This site mixes several kinds of chemistry: a binder has to cover hydrophobic side chains while accommodating a run of acids and a lysine-rich loop. The target is a winged helix DNA-binding protein from Longibaculum muris, and the binder is an antibody Fv. Every structure and binding effect here is inferred by computation, not observed.

Target sequence: MTENKTLSNLSSVFDSATRIQIMASLTVSPLTYAQLKKICQVTDGKLFRHIDKLIEEGFIEFEKERNDDIKYKRHTIYQLTETGRDTFQQFMKLLMESMI

Starting Fv: VH: EVQLQESGPSLVKPSQTLSLTCSVTGDSKSSRRLSWIRKFPGNKLEYMGYIGPSGNTYYHPSLKSRISITRDTSKNQHYLQLSSVTTEDTATYYCANYGFSYWGEGTLVTVSA VL: DIVLTQSPATLSVTPGDSVSLSCRASQSVLDALHWYQQKSHESPRLLIKYADERASGIPSRFSGSGSGTDFTLSINSVETEDFGMYFCQQRYDDYRTFGGGTKLEIK

Numbering runs sequentially along each chain. H: and L: mark the antibody's heavy and light chains, and unprefixed residues belong to the target. Each variant is compared with the parent sequence, the best design so far.

## Variant 1: L:Ala32

Relative to the parent sequence, mutating L:alanine 32 to glutamine in CDR-L1 is predicted to favor complex formation. Alanine makes no steady contact, whereas glutamine reaches Phe48. Covering that ring probably outweighs the packing lost between L:Tyr50 and Asp52. The mutation is kept.

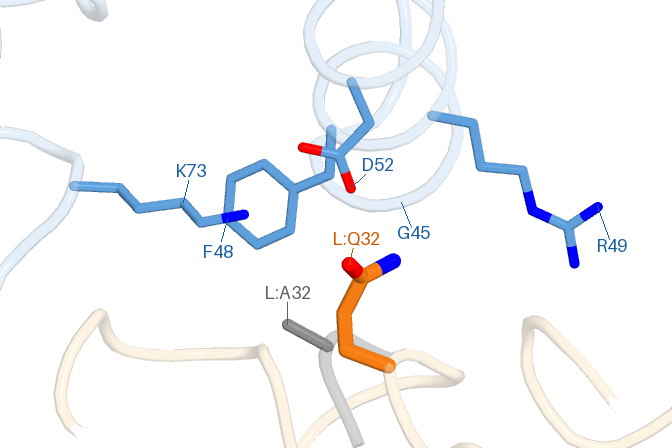
L:Alanine 32 to glutamine near Phe48 and Arg49, with the old side chain gray, the new one orange and target residues blue. Here and below, any dashes link polar atoms that lie close in one sampled model; the discussion ignores those that don't recur across predictions.

## Variant 2: H:Arg33

Carrying H:arginine 33 to tyrosine in CDR-H1, the Fv is predicted to bind more strongly. Arginine hydrogen-bonds to the backbone of Ile55 and Glu56; tyrosine instead lies against Ile55 and Glu61, a surface that may suit a ring better. H:Asn56 trades its bond to Glu63 for one to the Phe62 backbone. This becomes the parent sequence.

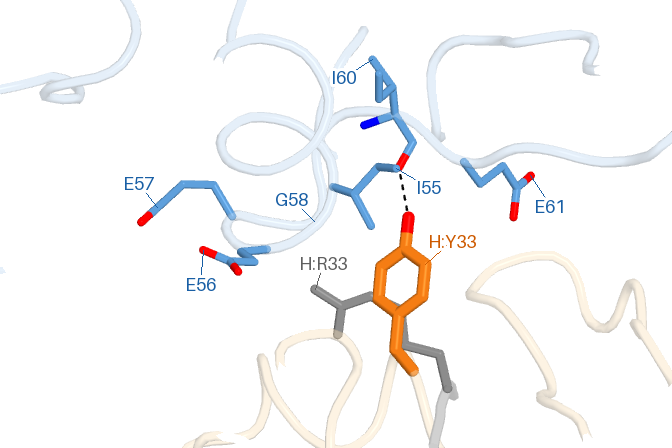
H:Arginine 33 to tyrosine, with Ile55, Glu56 and Glu61.

## Variant 3: L:Tyr50

With L:tyrosine 50 to asparagine in CDR-L2, modelled association is disfavored. Asparagine still touches Arg49 and forms a backbone hydrogen bond with it, but tyrosine's bond to Asp52 is gone, perhaps for lack of reach. The salt bridge from L:Glu53 to Arg49 gives way to one from L:Asp52. Tyrosine stays.

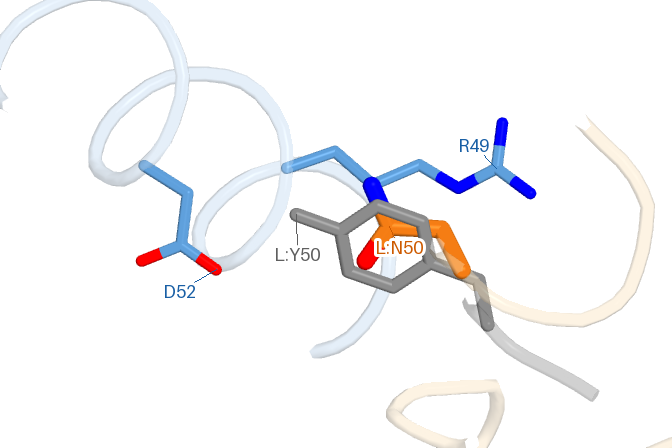
L:Tyrosine 50 to asparagine, with Arg49 and Asp52.

## Variant 4: H:Ser31

Mutating H:serine 31 to glutamate in CDR-H1 is expected to favor the complex. Serine has no lasting contact. Glutamate hydrogen-bonds to Thr81, Thr83 and the backbone of Glu82 and Thr83, which apparently offsets sitting near the like charge of Glu82. The mutation carries forward.

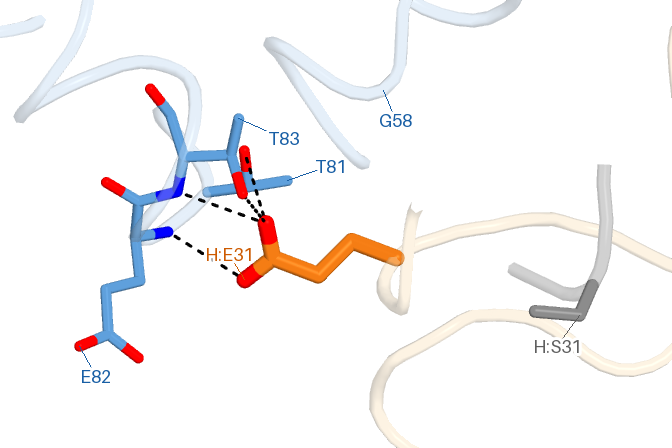
H:Serine 31 to glutamate near Thr81, Glu82 and Thr83, with the old binder laid onto the new pose.

## Variant 5: H:Tyr98

Carrying H:tyrosine 98 to glutamate in CDR-H3, the Fv is predicted to be a far weaker binder. Tyrosine hydrogen-bonds to Asp52 and rests against Ile55 and Phe62. The variant cannot be placed reliably, so its contacts are unknown, but an acid plausibly fits badly between hydrophobic residues and another acid. It is discarded.

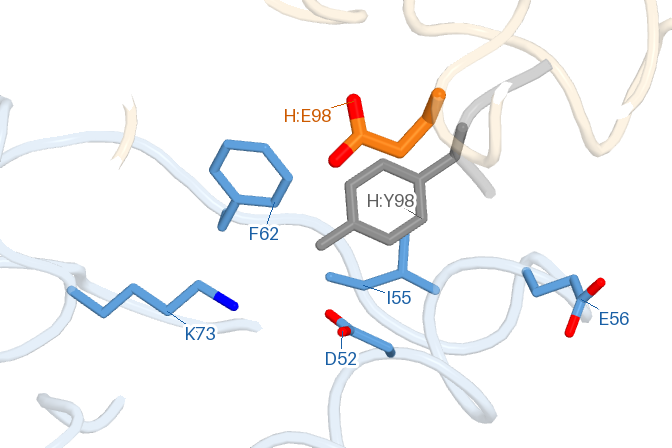
H:Tyrosine 98 to glutamate, with Asp52, Ile55 and Phe62.

## Variant 6: H:Glu31

With H:glutamate 31 to glutamine, predicted association is on par with the parent sequence. The amide retains the hydrogen bonds around Thr81, Glu82 and Thr83 while removing the like-charge pairing. Reach and hydrogen bonding therefore seem to matter more than charge. Glutamate remains.

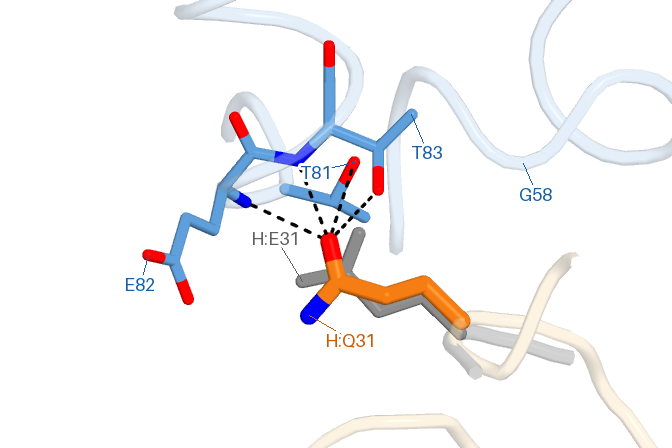
H:Glutamate 31 to glutamine, with Thr81, Glu82 and Thr83.

## Variant 7: H:Tyr98

Mutating H:tyrosine 98 to tryptophan leaves computed complex formation essentially unaffected. Tryptophan also bonds to Asp52 and covers Ile55 and Phe62, and it touches Glu56. An aromatic ring bearing a hydrogen-bond donor appears to be the shared requirement. The parent sequence stands.

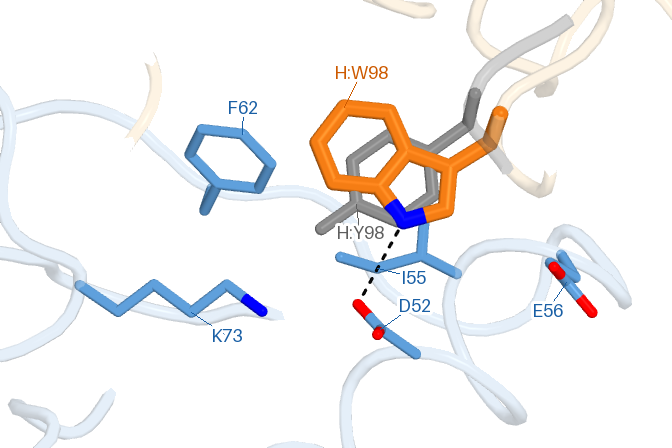
H:Tyrosine 98 to tryptophan, with Asp52, Ile55, Glu56 and Phe62.

## Variant 8: H:Pro53

Carrying H:proline 53 to serine in CDR-H2, the Fv is expected to bind more weakly. Proline sits against Glu61, while serine only grazes Glu61 and Thr81. H:Glu31 also loses its bonds to Thr81 and the Glu82 backbone, suggesting that the rigid proline supports neighboring contacts. Proline is retained.

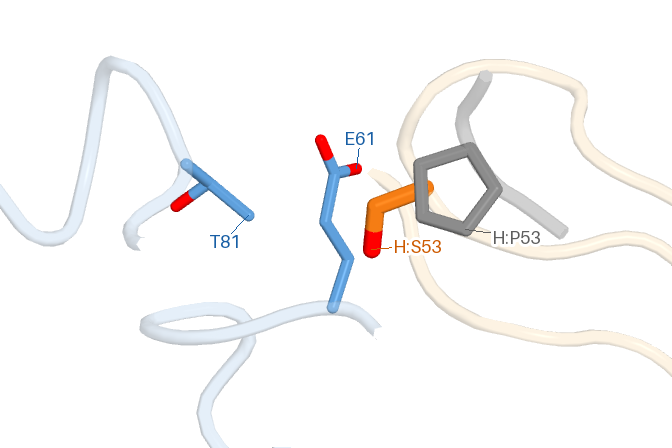
H:Proline 53 to serine, with Glu61 and Thr81.

## Variant 9: L:Leu30

With L:leucine 30 to tryptophan in CDR-L1, modelled association matches that of the parent sequence. Leucine only brushes Asp44, Gly45 and Phe48; tryptophan settles against Asp44 and Phe48. However, L:Tyr92 leaves Phe48 and H:Arg32 loses a bond to the Glu56 backbone, so the changes may cancel. Leucine stays.

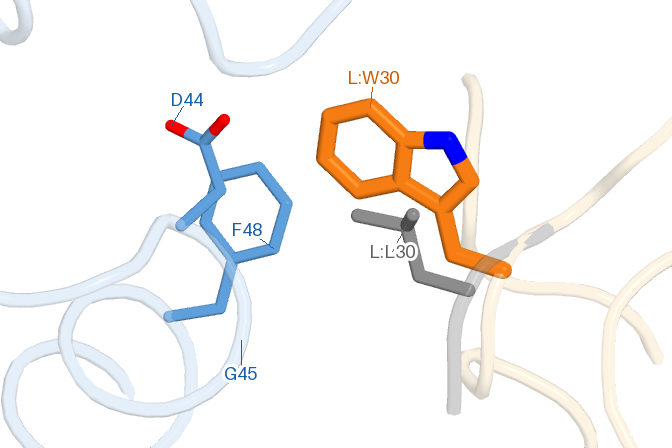
L:Leucine 30 to tryptophan, with Asp44, Gly45 and Phe48.

## Variant 10: L:Asp93

Mutating L:aspartate 93 to glutamate in CDR-L3 has no clear effect on predicted complex formation. Both acids lie against Lys71 and Tyr72 without forming a salt bridge, so the extra length seems to add nothing. The mutation is not adopted.

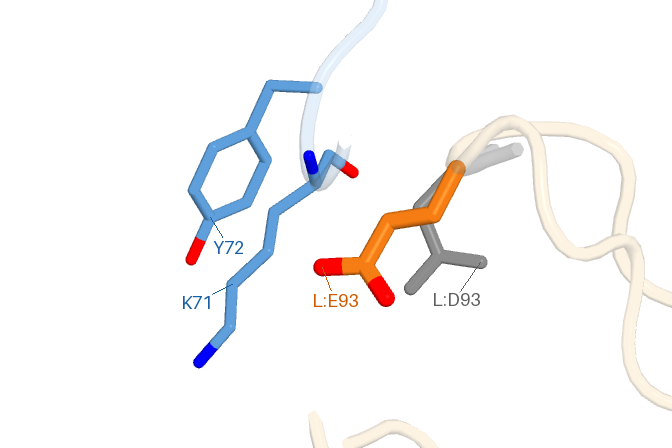
L:Aspartate 93 to glutamate, with Lys71 and Tyr72.

## Variant 11: H:Lys29

Carrying H:lysine 29 to asparagine in CDR-H1, the Fv is predicted to bind about as well as before. Asparagine keeps the bond to the Glu57 backbone and exchanges lysine's salt bridge with Glu57 for a hydrogen bond to Thr83, apparently an even trade. Lysine remains.

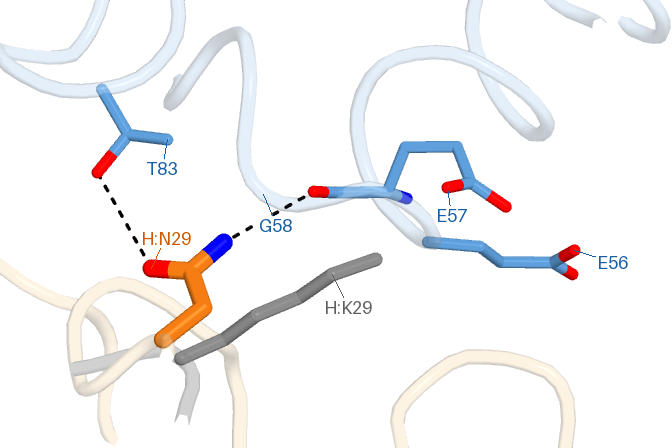
H:Lysine 29 to asparagine, with Glu57 and Thr83.

## Variant 12: L:Asp31

With L:aspartate 31 to leucine in CDR-L1, computed association is disfavored. The salt bridge to Arg49 disappears, and leucine merely skims Gly45. CDR-L3 also loses contacts with Phe48, Lys71 and Tyr72, so the charge pair may help seat the light chain. Aspartate is kept.

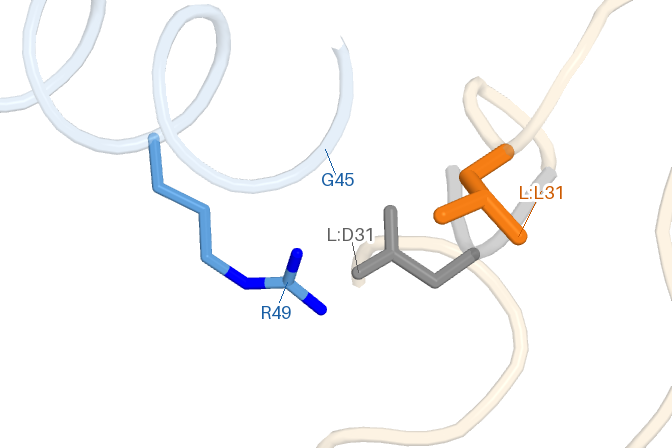
L:Aspartate 31 to leucine, with Gly45 and Arg49.

## Variant 13: L:Asp93

Mutating L:aspartate 93 to serine is predicted to favor complex formation. Serine keeps the Tyr72 contact and gives up Lys71, while the gains come elsewhere: L:Tyr92 forms a backbone-to-backbone bond with Lys73, L:Gln32 reaches Lys73, and H:Pro53 meets Thr81. A small neutral residue may let the loops settle together better than either acid does. This becomes the parent sequence.

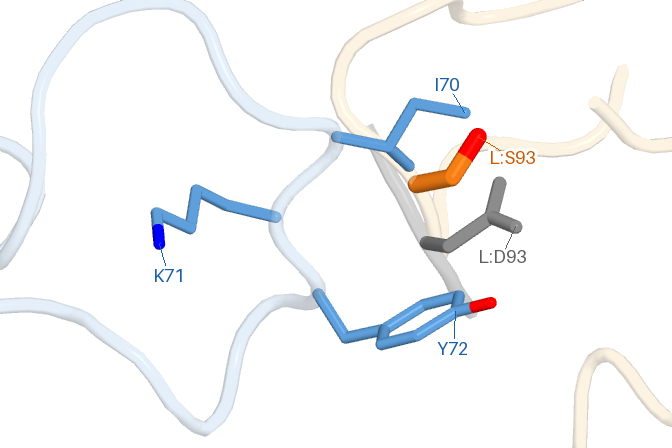
L:Aspartate 93 to serine, with Ile70, Lys71 and Tyr72.

## Variant 14: L:Gln27

Carrying L:glutamine 27 to tyrosine in CDR-L1, the Fv is expected to be a weaker binder. Glutamine hydrogen-bonds to Tyr72, but the new ring finds no stable partner. The recently gained contacts with Lys73 and Thr81 vanish too, suggesting that glutamine helps hold this arrangement. Glutamine stays.

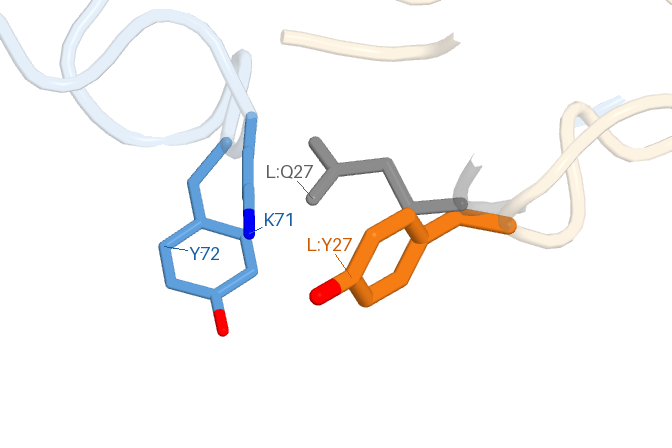
L:Glutamine 27 to tyrosine, with Lys71 and Tyr72.

## Variant 15: H:Tyr98

With H:tyrosine 98 to tryptophan, now alongside L:Ser93, predicted association is again on par with the parent sequence. Both rings bond to Asp52 and cover Ile55, Glu56 and Phe62, although L:Tyr95 loses touch with Ile70 in the variant. Tyrosine is retained.

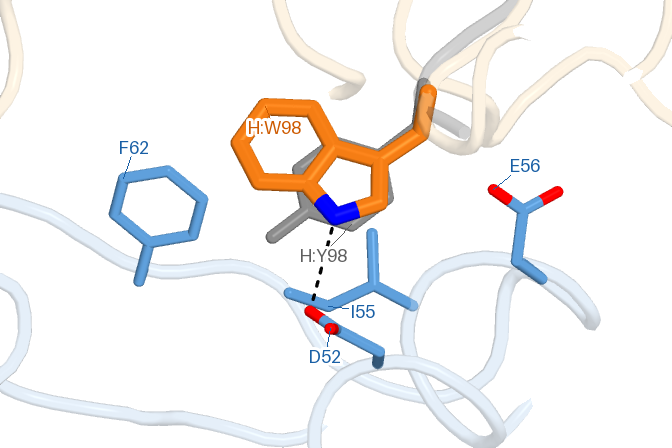
H:Tyrosine 98 to tryptophan, with Asp52, Ile55, Glu56 and Phe62.

## The resulting design

Variant 13 is the best overall, combining L:Gln32, H:Tyr33, H:Glu31 and L:Ser93. Its interface is modelled with confidence, and its predicted binding is far better than that of the starting Fv.

Final Fv: VH: EVQLQESGPSLVKPSQTLSLTCSVTGDSKSERYLSWIRKFPGNKLEYMGYIGPSGNTYYHPSLKSRISITRDTSKNQHYLQLSSVTTEDTATYYCANYGFSYWGEGTLVTVSA VL: DIVLTQSPATLSVTPGDSVSLSCRASQSVLDQLHWYQQKSHESPRLLIKYADERASGIPSRFSGSGSGTDFTLSINSVETEDFGMYFCQQRYSDYRTFGGGTKLEIK

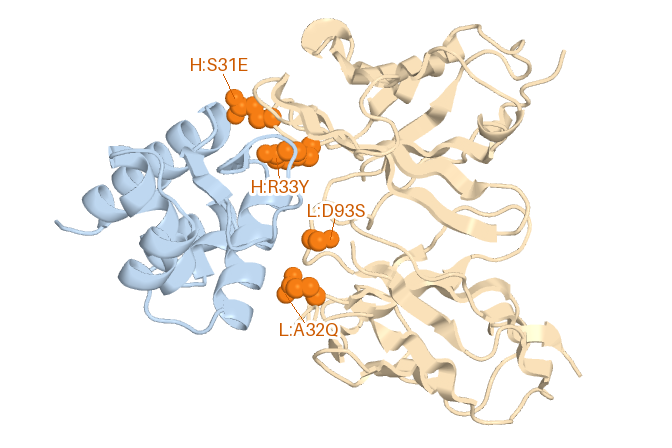
The final complex, with the target pale blue, the binder pale orange and side chains that differ from the start as orange spheres.

## What the target wants

The predictions favor aromatic rings over Ile55 and Phe62: tyrosine at H:33, and tyrosine or tryptophan at H:98, which also bonds to Asp52. Around Thr81 to Thr83, they favor a long hydrogen-bonding side chain at H:31, either glutamate or glutamine, with proline at H:53.

On the light chain, they favor aspartate at L:31 for Arg49, tyrosine at L:50 for Arg49 and Asp52, and glutamine at L:32 for Phe48 and Lys73. The loop around Tyr72 is best met by glutamine at L:27 and a small neutral serine at L:93.

Above all, the predictions argue against an acid at H:98. They also disfavor asparagine at L:50, serine at H:53, and replacing the polar contacts at L:27 and L:31 with tyrosine and leucine, respectively. Extra bulk at L:30 brings no predicted gain.